# Fitting a minibinder to an S1-like domain

This site poses a mixed chemical problem: greasy side chains lie among charged ones, many on loops with exposed backbone groups. A binder has to cover the nonpolar surface while replacing the hydrogen bonds that buried polar groups would otherwise make with water. The target is an S1-like domain-containing protein from leotiomyceta, and the binder is an 88-residue minibinder. Nothing here is measured: all structures and effects on binding are computed predictions.

Target sequence: MGRPKRDIRAAAEATTTPPDQLAASQSIAKIVKAEGNNLYSCSLPDNRIVLVELAARFRNTIWIKRGGFVLVDLTPAEDHKGKVEGEIVNIVREEREWRKQSYW

Starting binder: SNQFLAQLSGAALEALKKLIPILRRVARKLEKEGLVKSADAFVEFLIEDYQETLFDFYQNMRRDGYSEEEIEETLLFNIGQFARELNQ

In silico complex, binder last:
């Protein structure tokens, strides 16, 4: 099995079960648009727009779409590298299951 | 919607020229397997909703040195991981 298929299978397992709770640095965000080079502009619950980088385990997937939801992990301001403010660490594929979680 | 095409540079246009035939082949395979109702409608859906993601996927695979055949196989496998969600 090629490495991309192995990576996709692992990523699919990661998206299957929503976390029970979010870390303080984490939020569910809505994809506004792809910016290229695995970067995305996302809308946070407080309506801020942030630039985030897709985690490497998802780079060979096609699961992100405009208006879809992702789990972002924001980097503290003192640790930012340029304009990137955080990382997409999971993708909301089964929105119904994620909406059952208390943090939605 | 021609917004994607209107933004293309030479490199992006060349990637699109290669990506469209791949999308069509994948869509025809999915139609044959009963996972989508119409290959043409499915290609339109992918371009409408997933165009930037598909472009990044293609560029990532090319950057990593995969052949067009490997890209097509990987795309088909990708869709198999959530085909019901894409079949809407």

The binder faces the target mainly through helices 3 and 4. Its T53, L54, F57, L75, N78 and I79 gather around target I62, while its E52, D64 and E85 form salt bridges with target arginines. Each mutant carries a substitution in the binder and is compared with the reference, the best design so far, beginning with the starting binder.

## 1. K37→E

Q: What does reversing a charge in a binder loop do?

A: K37→E is predicted to bind more weakly. Binder K37 has no lasting contact with the target, yet the glutamate mutant cannot be placed reliably. Direct contacts do not explain the loss.

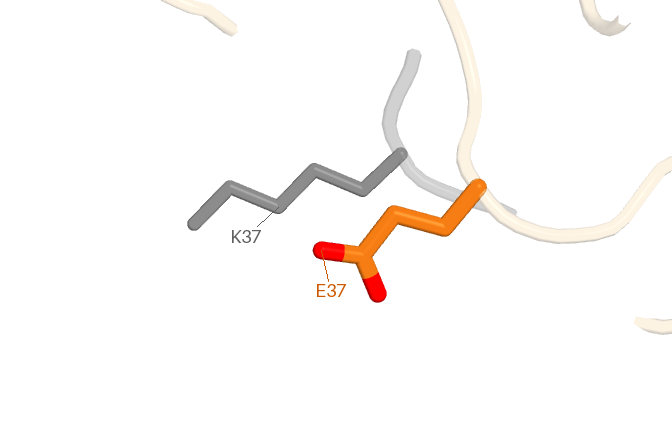
K37→E, with the old side chain gray and the new one orange; target residues, blue in close-ups, are too distant to appear here. Dashes in these pictures mark polar contacts in a single prediction; only those that persist from model to model count as bonds in the text.

## 2. N78→D

Q: What happens when an amide on helix 4 becomes an acid?

A: Weaker binding is predicted for N78→D. Binder N78 lies against target I8, T61 and I62, and hydrogen-bonds to W63 and the backbone of N60 and I62. The mutant has no dependable pose. Aspartate cannot donate hydrogen bonds as asparagine does, and its charge is probably costly to bury.

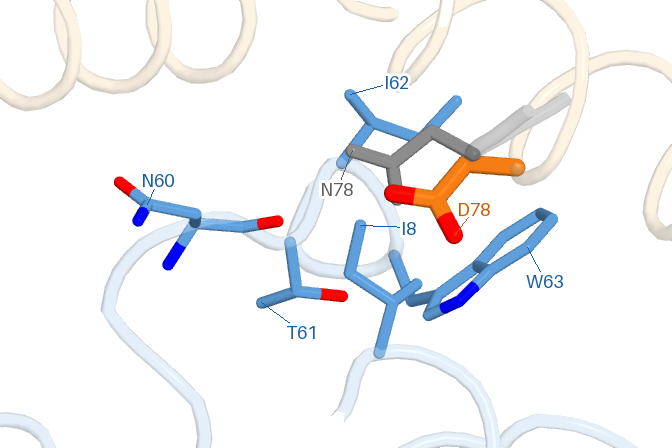
N78→D beside target I8, N60, T61, I62 and W63.

## 3. F77→V

Q: How does valine compare with phenylalanine at binder position 77?

A: F77→V is expected to bind more weakly, so the starting binder remains the reference. The ring rests on target K5 and I8. The mutant's placement is uncertain, but valine may be too short to cover that surface.

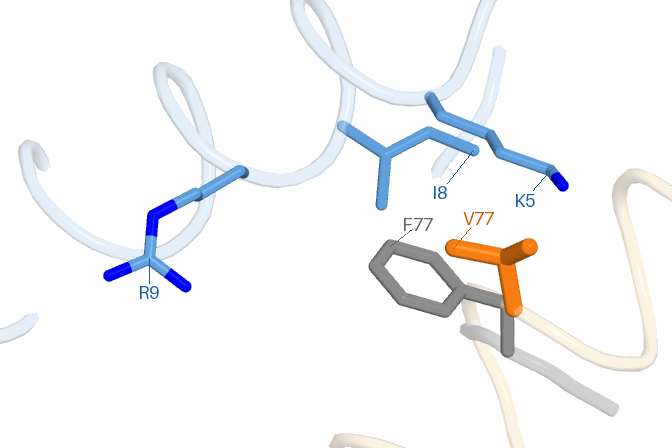
F77→V with target K5, I8 and R9.

## 4. Q81→H

Q: What follows from exchanging glutamine for histidine on helix 4?

A: Q81→H is predicted to bind much more tightly and becomes the reference. The glutamine only grazes target A12, W63 and R93, whereas histidine lies against R93 and hydrogen-bonds to target E94. An imidazole ring offers both a flat face and polar nitrogens, which plausibly suits this charged pair.

The binder also shifts. Its T53 and L54 now meet target W63, and T53 bonds to the backbone of target R66. In exchange, binder Y50 leaves target I64, binder T53 leaves target I62, and binder E52 loses its salt bridge. The gain may owe something to this whole rearrangement.

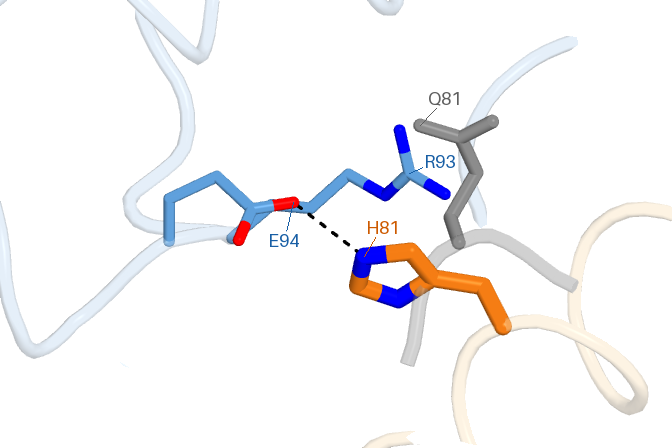
Q81→H with target R93 and E94, the old binder overlaid on the new pose.

## 5. T53→Q

Q: What is the effect of a longer polar side chain at binder position 53?

A: With T53→Q, predicted binding is far weaker. The threonine sits against target W63 and K65 and hydrogen-bonds to the backbone of R66. No reliable arrangement emerges for glutamine, whose extra length may not fit so near the target loop.

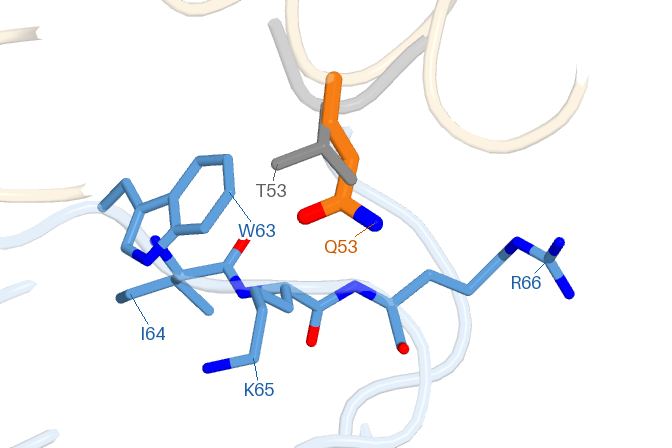
T53→Q overlaid on the earlier pose, with target W63, I64, K65 and R66.

## 6. F77→N

Q: How does a small amide fare at binder position 77?

A: F77→N is predicted to bind much more weakly. In the current reference, the ring touches target I8, A12 and R93; with asparagine, the complex is poorly defined. Taken with the valine result, this suggests a need for a broad nonpolar side chain.

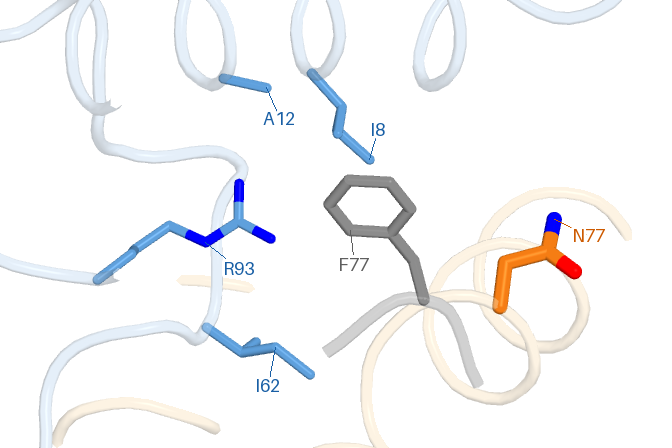
F77→N among target I8, A12, I62 and R93.

## 7. H81→Y

Q: What changes when tyrosine supplies the ring at binder position 81?

A: Far weaker binding is computed for H81→Y. Like histidine, tyrosine meets target R93 and hydrogen-bonds to E94, and it even adds a bond to the R93 backbone. Elsewhere, however, binder T53 loses its bond to the target R66 backbone, and binder D56 and F82 leave target A34 and K65, respectively. Accommodating tyrosine may cost more across the interface than it returns locally.

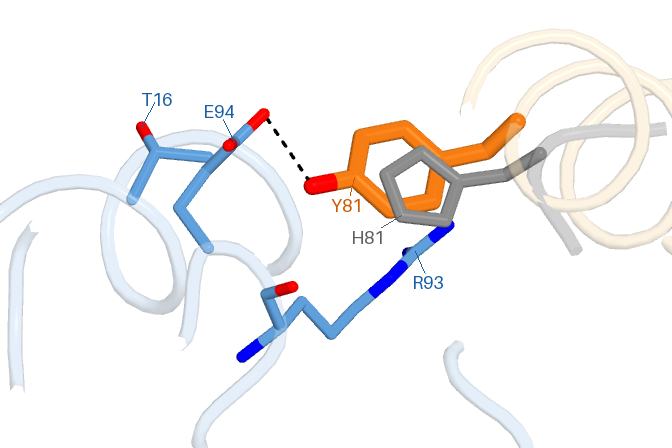
H81→Y near target T16, R93 and E94.

## 8. T74→L

Q: What comes of trading a hydroxyl for nonpolar bulk on helix 4?

A: T74→L is expected to bind much more weakly. Binder T74 hydrogen-bonds to target R6 and touches I8 and T61. The mutant yields no trustworthy pose, but leucine's side chain cannot make that bond and may also crowd the site.

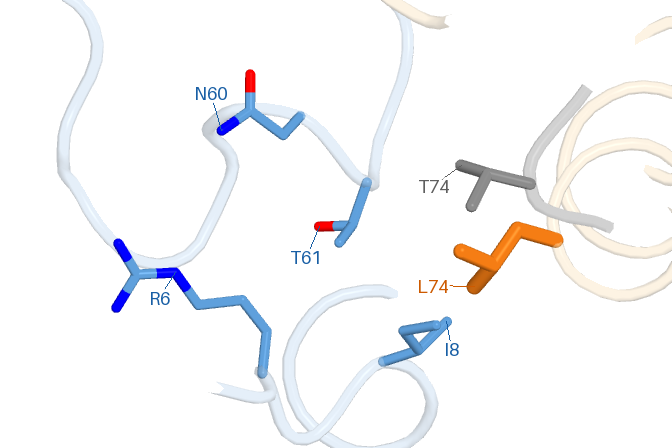
T74→L with target R6, I8, N60 and T61.

## 9. D64→L

Q: How does the binder respond when an acid on helix 3 becomes leucine?

A: The prediction for D64→L is much weaker binding. The reference aspartate hydrogen-bonds to target N60. Where the mutant sits is unclear, though leucine would presumably leave that polar group without its partner.

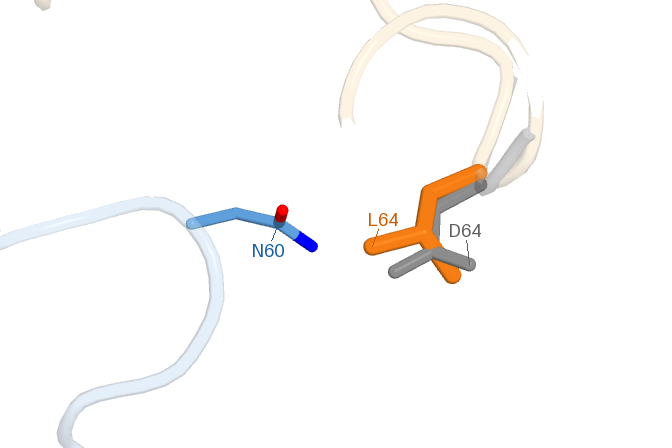
D64→L overlaid on the earlier pose, next to target N60.

## 10. N78→L

Q: What does a hydrocarbon of similar shape do in place of binder N78?

A: N78→L is predicted to bind far more weakly. The asparagine now bonds to the backbone of target T61 and W63 while resting against I62 and W63. Leucine, like aspartate earlier, gives no convincing complex. Both roughly preserve the shape, so the amide's hydrogen bonding is probably what matters.

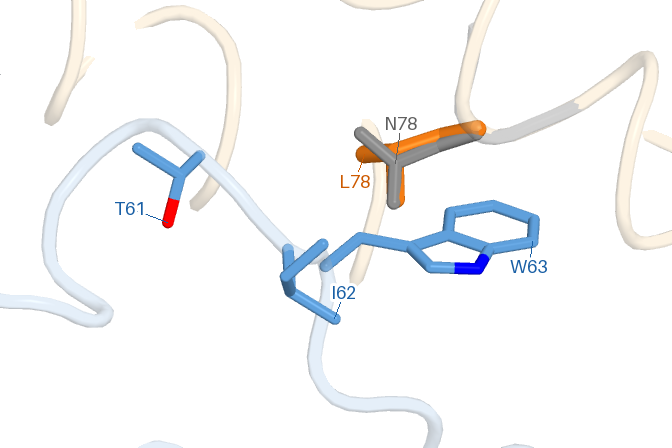
N78→L overlaid on the earlier pose, with target T61, I62 and W63.

## 11. F57→S

Q: What happens when a ring on helix 3 becomes a small polar group?

A: F57→S binds much more weakly in the prediction. Phenylalanine covers target N60, T61 and W63, whereas serine offers only a hydrogen bond to W63. The binder moves, bringing its E52 onto target A34 and G36 but breaking, among other contacts, the bond from its T53 to the target R66 backbone. The new contacts apparently cannot make up for the ring.

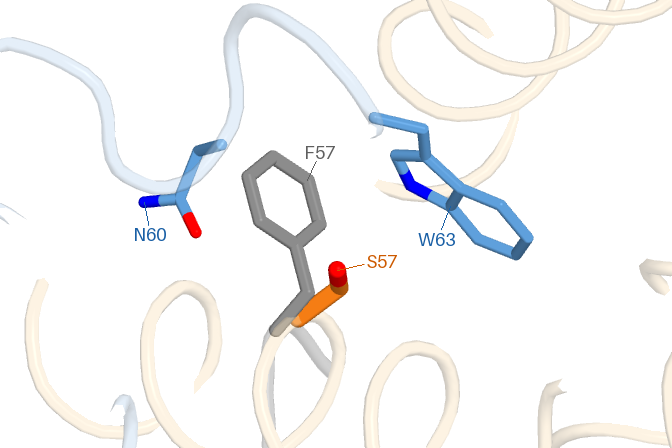
F57→S with target N60 and W63, the old binder overlaid on the new pose.

## 12. M61→L

Q: How does leucine compare with methionine at binder position 61?

A: M61→L is predicted to bind more tightly, and joins H81 in the new reference. Both side chains rest on target N60, so the contact changes lie elsewhere. Binder T53 trades packing against target W63 for a hydrogen bond to it, bonds to the target I64 backbone and touches R66, while binder T74 leaves target T61. The less flexible leucine may seat helix 3 more favorably, though its own contacts do not show why.

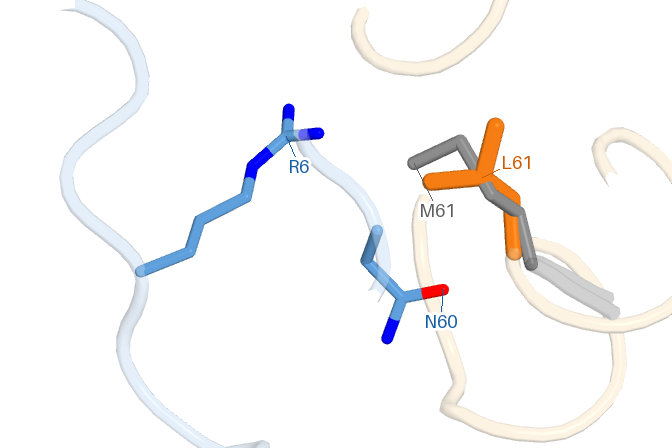
M61→L near target R6 and N60.

## 13. D56→I

Q: What is the effect of a nonpolar side chain facing target A34?

A: D56→I is expected to bind more weakly. Either residue touches target A34. In the mutant, binder E52 regains its salt bridge with target R66, but binder T53 loses its hydrogen bonds to target W63 and the backbone of I64 and R66. Those losses may outweigh the restored charge pair.

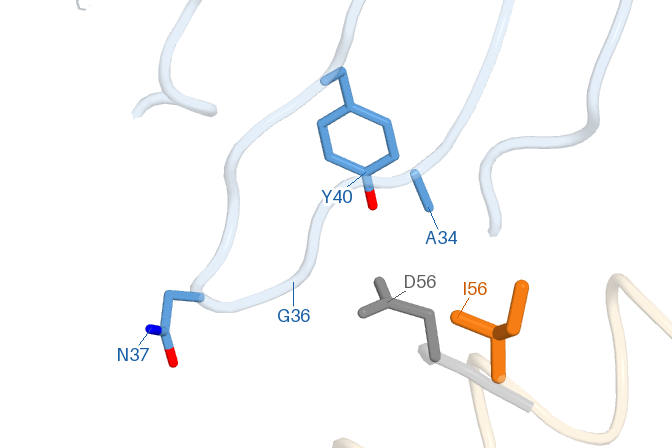
D56→I with target A34, G36, N37 and Y40.

## 14. T74→A

Q: What follows from shortening binder T74 to alanine?

A: Much weaker binding is predicted for T74→A. The threonine still hydrogen-bonds to target R6, and without it no clear binding mode is found. Since both larger leucine and smaller alanine fare badly, the missing hydroxyl is a likelier shared cause than crowding.

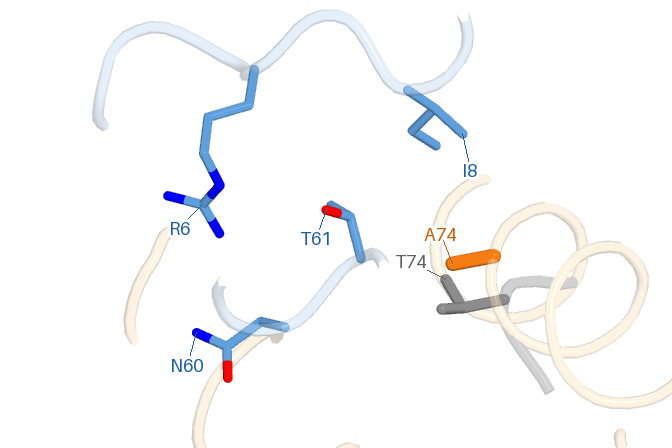
T74→A beside target R6, I8, N60 and T61.

## 15. Y50→Q

Q: How does a flexible amide fare in place of a tyrosine on helix 3?

A: Y50→Q is predicted to bind more tightly, and the reference now carries it alongside L61 and H81. Glutamine keeps the tyrosine's contacts with target W63 and K65, and also reaches R66 and hydrogen-bonds to its backbone. Binder D49 gains a salt bridge with that arginine, although binder T53 gives up its bonds to the target backbone. A slender amide may suit this loop better than a rigid ring.

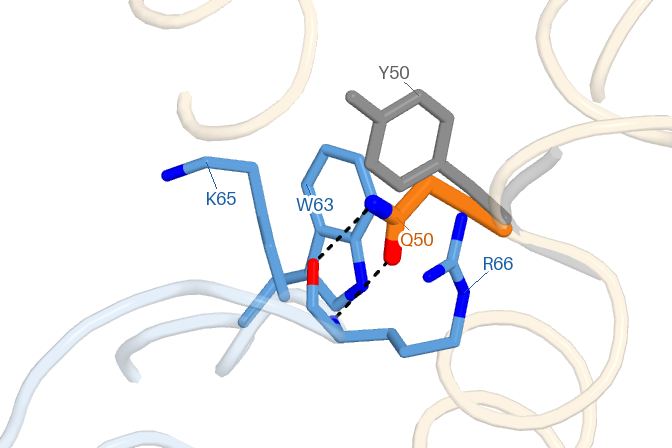
Y50→Q with target W63, K65 and R66.

## 16. F57→M

Q: What does a flexible nonpolar chain do at binder position 57?

A: F57→M is computed to bind far more weakly. The reference ring spans target N60, T61, I62 and W63, while the mutant cannot be positioned with any certainty. With serine also disfavored, the ring's broad, flat shape seems to matter beyond its greasiness.

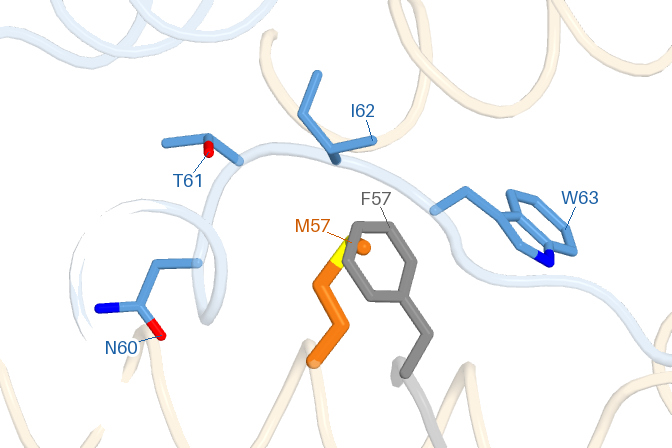
F57→M alongside target N60, T61, I62 and W63.

## 17. H81→W

Q: How does tryptophan compare with histidine at binder position 81?

A: H81→W is predicted to bind about as tightly, so histidine stays. Tryptophan lacks the hydrogen bonds that histidine now makes to target R93 and E94, but lies against both R93 and K65. Binder N78 gains a bond to target R93, and binder I79 leaves target W63. These changes may balance out, and the result argues against size alone as tyrosine's problem.

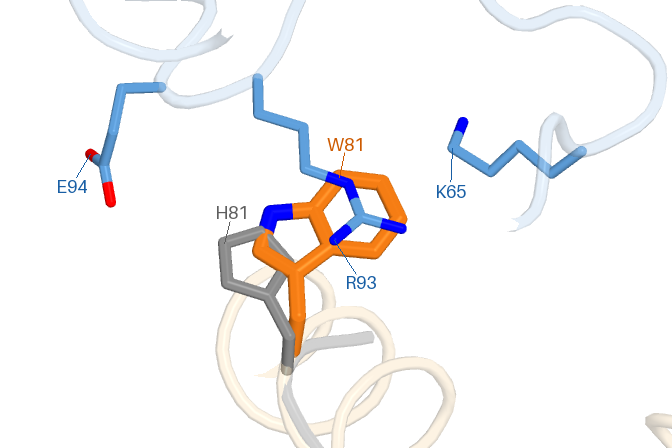
H81→W with target K65, R93 and E94.

## 18. Q88→S

Q: What happens when the binder's C-terminal side chain is shortened?

A: Q88→S leaves predicted binding essentially unchanged, and glutamine is kept. It hydrogen-bonds to target R96, whereas serine makes no persistent contact. A bond at a chain end, probably mobile and exposed to water, may contribute little.

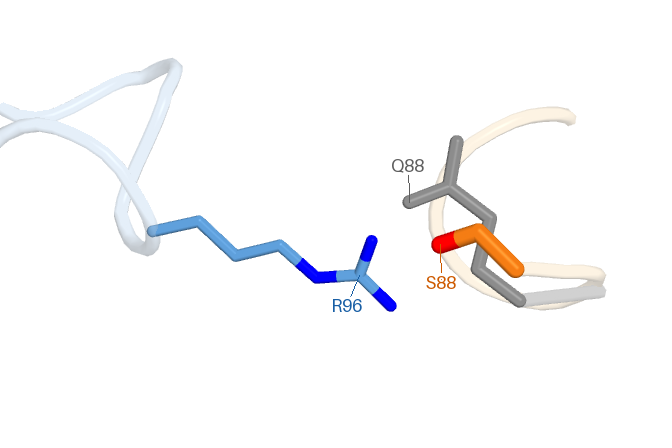
Q88→S near target R96.

## What this target wants

The best design is Y50→Q + M61→L + Q81→H. It is predicted to bind much more tightly than the starting binder, with a confidently modelled interface.

Final binder: SNQFLAQLSGAALEALKKLIPILRRVARKLEKEGLVKSADAFVEFLIEDQQETLFDFYQNLRRDGYSEEEIEETLLFNIGHFARELNQ

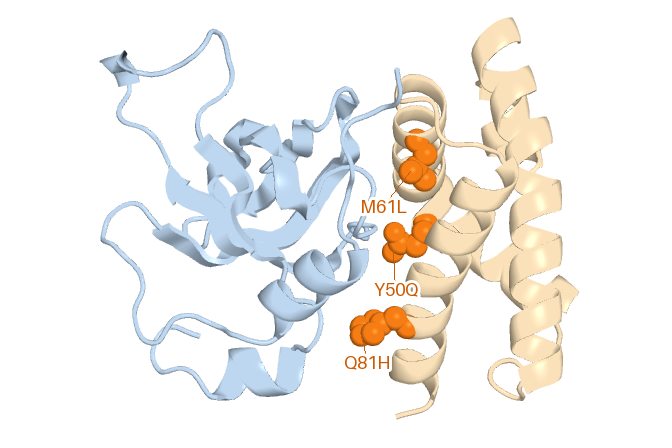
The whole final complex, with the target pale blue, the binder pale orange and the side chains from Y50→Q + M61→L + Q81→H as orange spheres.

The predictions favor a binder that both covers and hydrogen-bonds to the target loop from N60 to R66. Binder F57 supplies a broad ring over this loop, with binder L54, I79 and F82 also meeting target W63, while binder F77 covers target I8 and A12. The polar work suits compact hydroxyl side chains at binder positions 53 and 74, amides at 50 and 78, and aspartates at 56 and 64.

Leucine is preferred to methionine at binder position 61. Position 81, facing target R93, favors histidine and accepts tryptophan, but not tyrosine. Position 88 takes glutamine or serine about equally.

The predictions argue against shrinking binder F57 or F77, lengthening T53, making N78 acidic, or replacing D56, D64, T74 or N78 with hydrocarbon. Glutamate at binder position 37 is also disfavored, for no evident structural reason. Each substitution is best judged across the whole interface, since a contact gained in one place can come with losses in another.